Student: The target is a PIN domain nuclease, part of a toxin-antitoxin system from the FCB group of bacteria.

Target sequence: MNILLDTHILIWSIVDPDQIPKPILNKIEDSGNKVYVSYITLWEIALKQSIGKLDLKGFDIKDLPDFCIQQGFEFISLESSDSLGISNLPSKENHRDPFDRMLIVQAKNRDYFFASVDEKMDQYRADGLKLLNS

Starting nanobody, numbered sequentially along the chain: QVQLVESGGALVQPGGSLRLSCAASGFTVIPLNVRWYRQAPGKEREWVAGMLGSSGSTSYEDSVKGRFTISRDDARNTVYLQMNSLKPEDTAVYYCNVFLRRDYWGQGTQVTVSS

Tutor: Every structure and binding effect here is inferred by computation rather than measured.

Student: Is the R35Q mutant an improvement over the starting nanobody?

Tutor: No, it is predicted to be a large step backward. The binder's Arg35, in CDR1, only grazes the target's Pro17, yet with the shorter, neutral glutamine no reliable bound structure emerges. Arginine's reach or charge may matter, but that faint contact does not explain the loss. The starting design remains the running best.

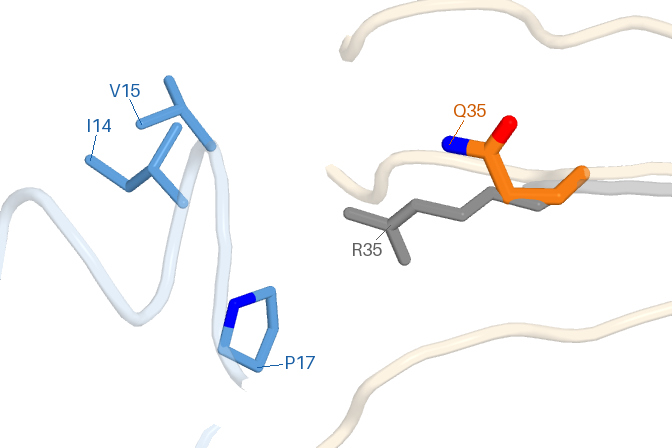
R35Q near the target's Ile14, Val15 and Pro17, with the old side chain gray, the new one orange and target residues blue. These views use one predicted model apiece and draw its polar contacts as dashes; the text counts only contacts that most of the models share.

Student: Does the D103H mutant bind more tightly or more loosely than the running best?

Tutor: Neither; it is predicted to bind about as well. Asp103, in the binder's CDR3, sits near another negative charge, the target's Asp18. Histidine removes that pairing and rests against the target's Pro17, while the binder's Arg35 gains a hydrogen bond to the target's Ile14 backbone. These look like benefits, but they yield no clear gain, and the change is not kept.

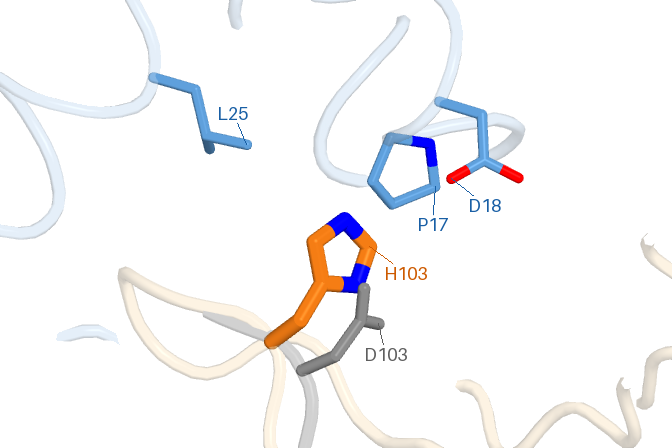
D103H beside the target's Pro17, Asp18 and Leu25.

Student: Can I order F99V without worrying about losing binding?

Tutor: No, predicted binding drops sharply. Phe99 in CDR3 lays its ring against the target's Ser13, Pro17 and Leu25, and its backbone hydrogen-bonds to the target's Gln71. With valine, the binder cannot be placed with confidence. Valine is also hydrophobic, but is probably too small to span this patch.

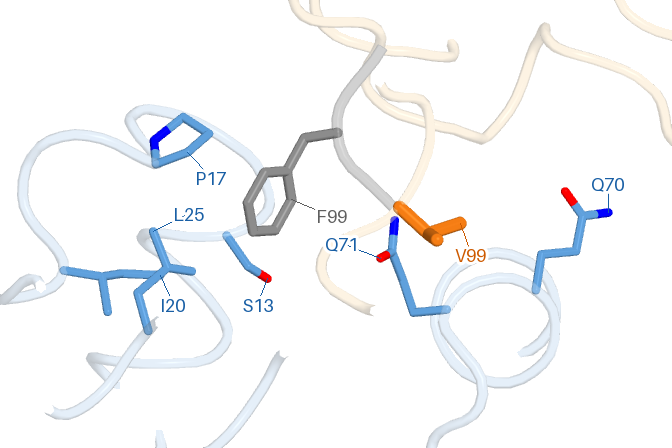
F99V among the target's Ser13, Pro17, Leu25 and Gln71.

Student: Does the R102N mutant show enhanced affinity over the running best?

Tutor: No, its computed affinity is greatly diminished. Arg102 in CDR3 lies against the target's Glu29, and the asparagine mutant has no dependable binding geometry. A long, positive side chain plausibly suits that acidic neighbor better than a short, neutral one, although no salt bridge is modelled there.

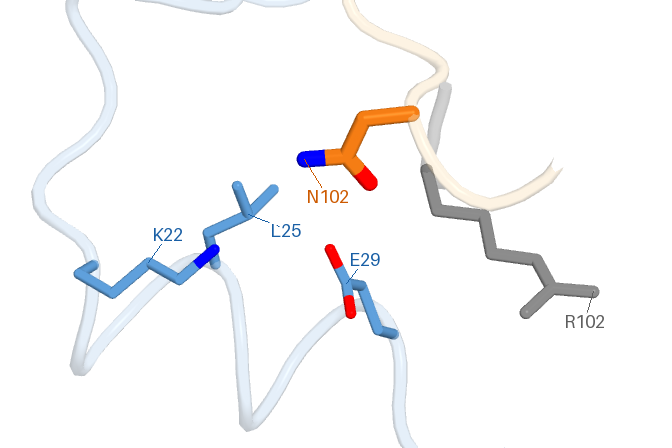
R102N, with the mutant laid onto the earlier design's pose, near the target's Lys22, Leu25 and Glu29.

Student: Is this binder improved by S54H?

Tutor: It appears not; predicted binding worsens. Ser54 in CDR2 hydrogen-bonds to the target's Asp63 through both its backbone and its hydroxyl. With histidine, the bound arrangement becomes uncertain. A small serine can hold a carboxylate close to the loop, which a bulky ring may be unable to do.

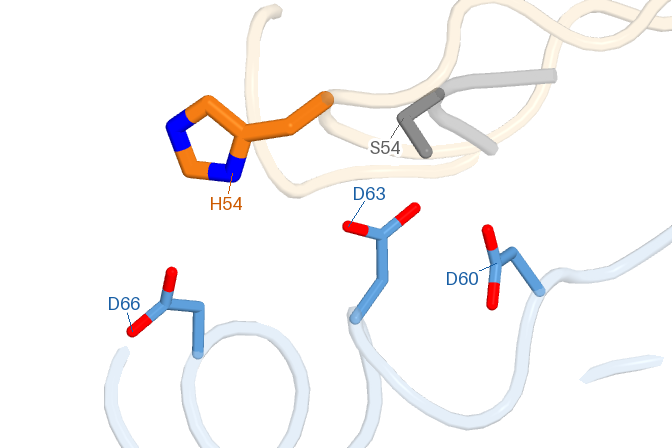
S54H beside the target's Asp60, Asp63 and Asp66.

Student: Is the L32F mutant an improvement over the running best?

Tutor: No, it is a predicted step backward. Leu32 in CDR1 touches the target's Phe67, and phenylalanine reaches Gln70 and Gln71 as well. The binder's Thr28 and Arg101 also gain hydrogen bonds. However, its Phe99 loses the backbone bond to the target's Gln71, and its Ser57 and Leu100 lose contact with the target's Gly58 and Gln70, respectively. The larger ring seems to win local contacts at the expense of the other loops.

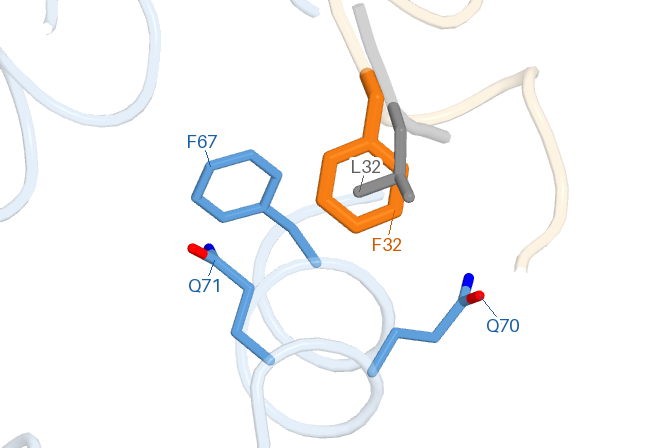
L32F with the target's Phe67, Gln70 and Gln71.

Student: Does the N33H mutant bind more tightly or more loosely?

Tutor: More tightly, according to the prediction. The binder's Asn33, in CDR1, only brushes the target's Ile14 and Val15. Histidine hydrogen-bonds to the backbone of both and rests against Val15. Its ring probably bridges a gap that asparagine leaves open, supplying polar atoms and a packing surface together. N33H is carried forward as the running best.

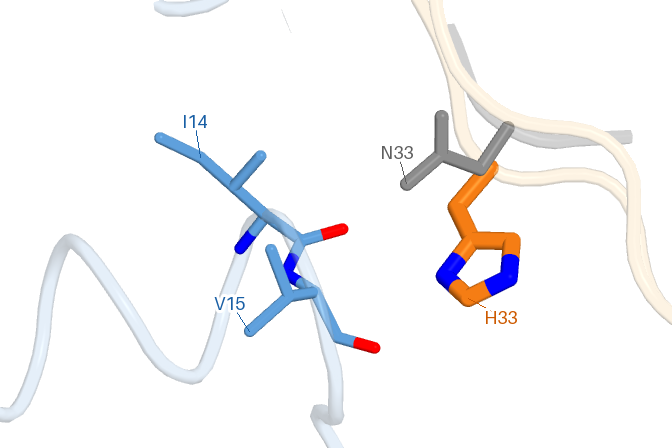
N33H beside the target's Ile14 and Val15.

Student: Can I add F99W without worrying about losing binding?

Tutor: Yes, binding is expected to improve. In the running best, the binder's Phe99 touches the target's Ser13, Pro17, Ile20 and Leu25. Tryptophan gives up Ile20 but extends across the target to Ile28, Gln71 and Phe73, keeps the backbone bond to Gln71 and adds a hydrogen bond to Glu29. The broader ring likely fills this site better, and it carries an NH donor that phenylalanine lacks.

Elsewhere, the binder's Arg35 trades contact with the target's Pro17 for a salt bridge to Asp16. The binder's Leu32 loses contact with the target's Gln70, and its His33 loses the bond to the target's Ile14. F99W joins N33H in the running best.

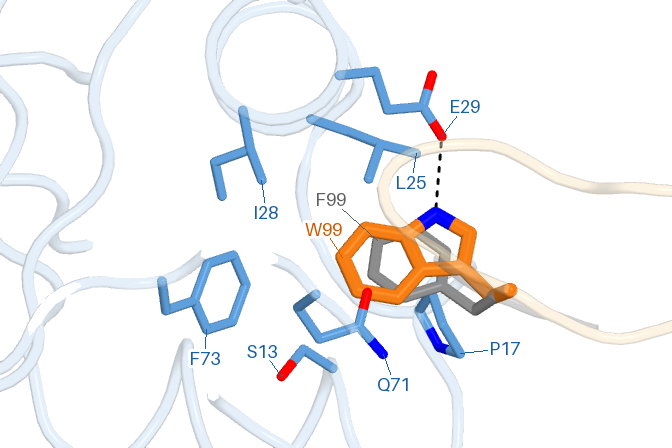
F99W among the target's Ser13, Pro17, Leu25, Ile28, Glu29, Gln71 and Phe73.

Student: Does the L52F mutant show enhanced affinity?

Tutor: No, predicted affinity is much diminished. Leu52 in CDR2 sits against the target's Lys57 and Phe59. Phenylalanine keeps only Phe59, and the whole binder shifts. Its His33, Arg35 and Trp99 pick up contacts, but its Thr28 loses a backbone hydrogen bond to the target's Gln70, and its Pro31 lifts off the target's Asp63 and Asp66. The ring may be too bulky to fit without unseating part of CDR1.

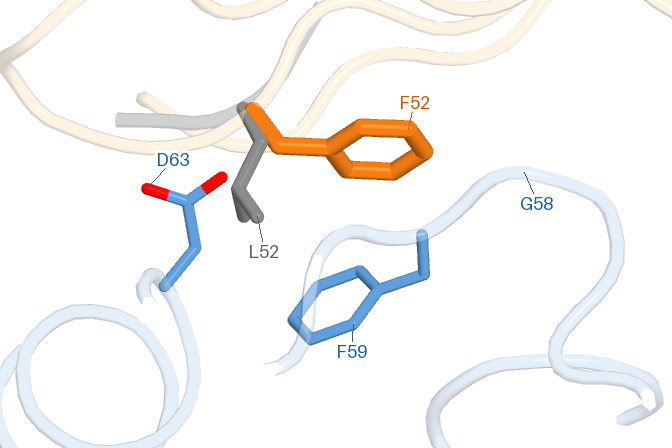
L52F, with the old binder laid onto the new pose, near the target's Gly58, Phe59 and Asp63.

Student: Is the binder improved by L52I?

Tutor: It appears not; predicted binding stays about the same. Isoleucine keeps the target's Phe59 and exchanges Lys57 for Ile14, Val15 and Gly58. Taken with L52F, this suggests that the position tolerates different branching at leucine's size more readily than a larger ring. Touching more residues brings no evident advantage, so Leu52 stays.

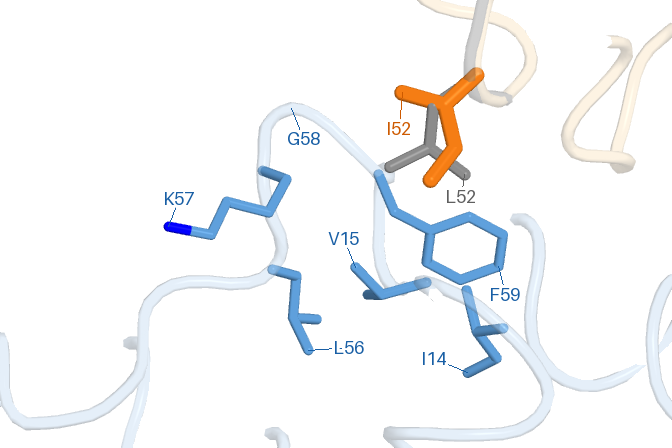
L52I among the target's Ile14, Val15, Lys57, Gly58 and Phe59.

Student: Is the R101S mutant an improvement over the running best?

Tutor: No, the prediction is a large step backward. Arg101 in CDR3 hydrogen-bonds to the target's backbone at Ile28, Asp30 and Asn33, while lying along the target's Gln71 and Phe73. Serine keeps the backbone bond to Gln71 and forms further hydrogen bonds with that residue, but loses the rest. Those nearby bonds apparently cannot replace a long side chain whose tip can donate to several backbone carbonyls.

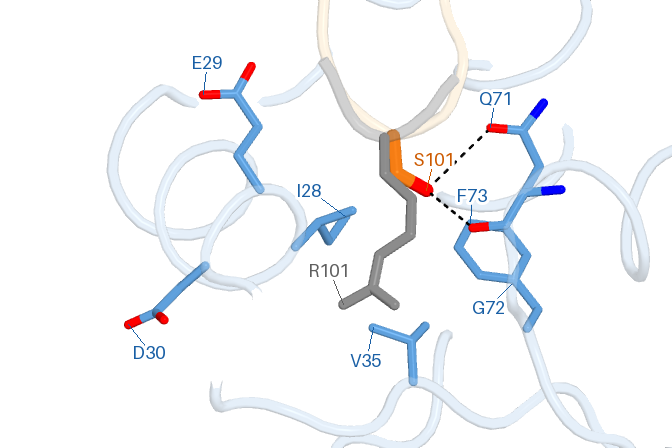
R101S with the target's Ile28, Asp30, Val35, Gln71 and Phe73.

Student: Does the F27K mutant bind more tightly or more loosely?

Tutor: Far more loosely, by the prediction. Phe27 in CDR1 makes only glancing contact with the target's Gln70, yet the lysine mutant yields no trustworthy complex. The interface contacts don't account for this. An aromatic residue here often supports the fold of CDR1, so lysine may disturb the loop itself.

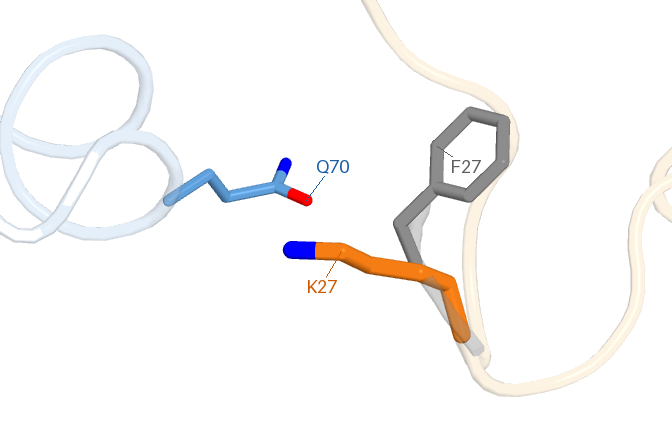
F27K, with the mutant laid onto the earlier design's pose, near the target's Gln70.

Student: Can I order P31T without risking binding?

Tutor: No, binding is expected to drop. Pro31 in CDR1 rests against the target's Asp63 and Asp66. Threonine preserves both contacts and adds a hydrogen bond to the target's Gln70, while the salt bridge between the binder's Arg35 and the target's Asp16 disappears. The local contacts don't explain the decline; proline's rigidity may help hold the loop in shape.

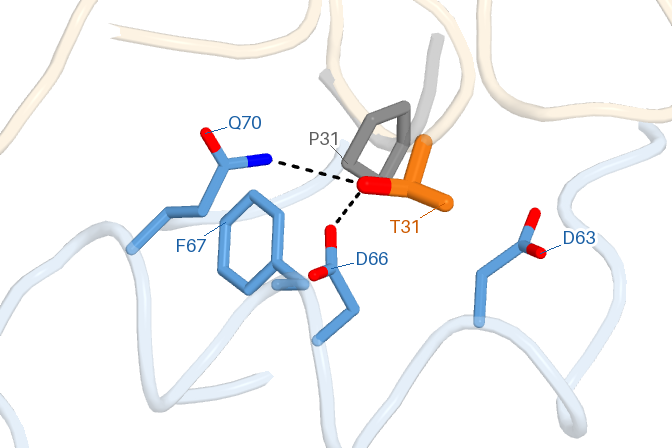
P31T beside the target's Asp63, Asp66, Phe67 and Gln70.

Student: Does the G53K mutant show enhanced affinity over the running best?

Tutor: No, modelled affinity falls steeply. Gly53 in CDR2 lies just within reach of the target's Phe59 and Asp63, and with lysine no convincing binding mode appears. A positive charge near Asp63 might seem attractive, but the loop probably needs glycine's tiny size or its freedom of backbone shape.

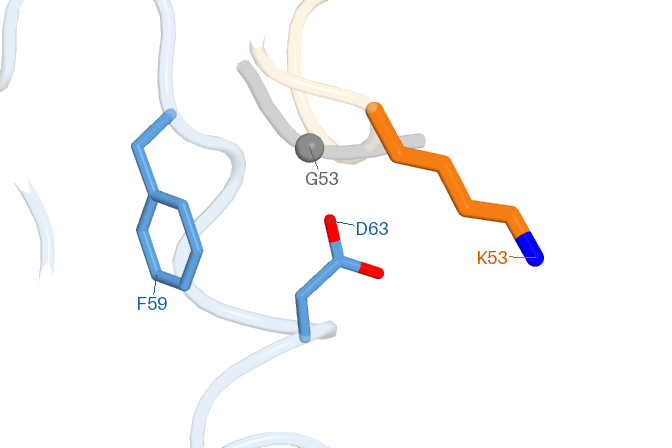
G53K, with the mutant laid onto the earlier design's pose, near the target's Phe59 and Asp63.

Student: Is this binder improved by W99K?

Tutor: It appears not; predicted binding becomes much worse. The binder's Trp99 covers a largely nonpolar target patch that includes Pro17, Leu25, Ile28 and Phe73. Lysine leaves the binder's placement unresolved. It could in principle pair with the target's Glu29, but, as with valine, the missing aromatic surface is the likely problem.

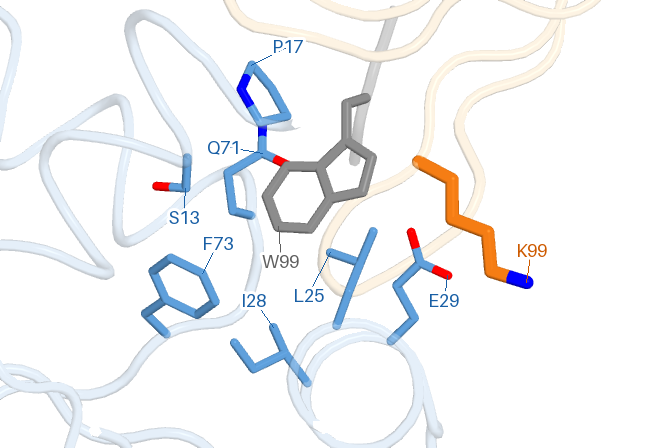
W99K among the target's Pro17, Leu25, Ile28, Glu29 and Phe73.

Student: Is D103H an improvement on the running best, which now carries N33H and F99W?

Tutor: Yes, here it is a predicted improvement. The binder's Asp103 still faces the like charge of the target's Asp18, and this time histidine hydrogen-bonds to Asp18. The binder's Arg35 swaps its salt bridge with the target's Asp16 for a bond to the Val15 backbone, and its Arg101 gains contact with the target's Val35.

Earlier, histidine removed the same charge pairing without forming the Asp18 bond, and the outcome was level. The intervening changes may position the loop to allow that bond, though neither can be singled out. D103H is kept.

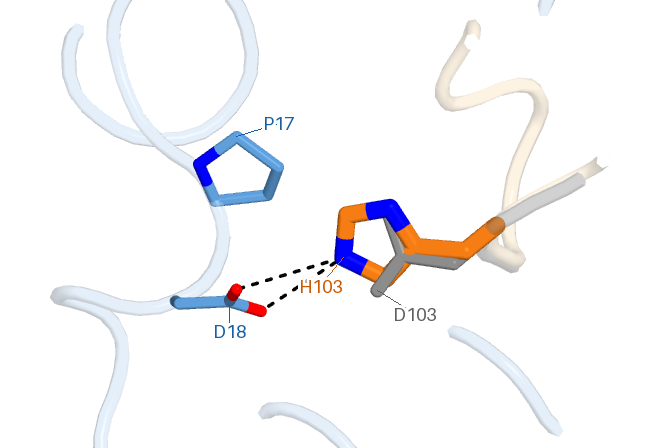
D103H beside the target's Pro17 and Asp18.

Student: Which design is the best overall?

Tutor: The one combining N33H, F99W and D103H. It is predicted to bind far better than the starting nanobody, and its interface is modelled with confidence.

Final sequence: QVQLVESGGALVQPGGSLRLSCAASGFTVIPLHVRWYRQAPGKEREWVAGMLGSSGSTSYEDSVKGRFTISRDDARNTVYLQMNSLKPEDTAVYYCNVWLRRHYWGQGTQVTVSS

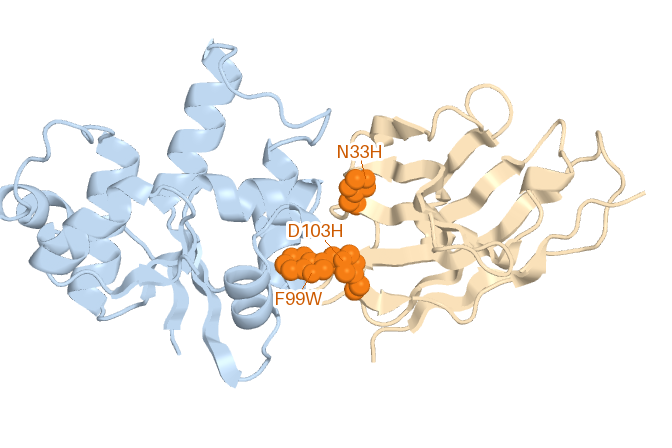
The whole final complex, with the target pale blue, the binder pale orange and the side chains that differ from the start as orange spheres.

Student: What does this target want from a binder?

Tutor: In CDR3, the predictions favor a large aromatic at 99, with tryptophan the best of those tried, covering the target's patch around Pro17, Leu25, Ile28 and Phe73 and bonding to Glu29. They favor arginine at 101 to reach the target's backbone, and at 102 beside its Glu29. With the binder's His33 and Trp99 present, histidine is preferred to aspartate at 103, opposite the target's Asp18.

In CDR1, they favor histidine at 33 and arginine at 35, both bonding to the target's Val15 backbone, along with Phe27, Pro31 and Leu32 on the binder. In CDR2, they favor leucine or isoleucine at 52 against the target's Phe59, glycine at 53, and serine at 54 to bond with the target's Asp63.

They argue against phenylalanine at binder positions 32 and 52, bulky residues at 53 and 54, shorter replacements for the arginines at 35, 101 and 102, and loss of the aromatic rings at 27 and 99. Residues that hardly meet the target are not necessarily free to change, and a new contact has to be weighed against what the rest of the interface gives up.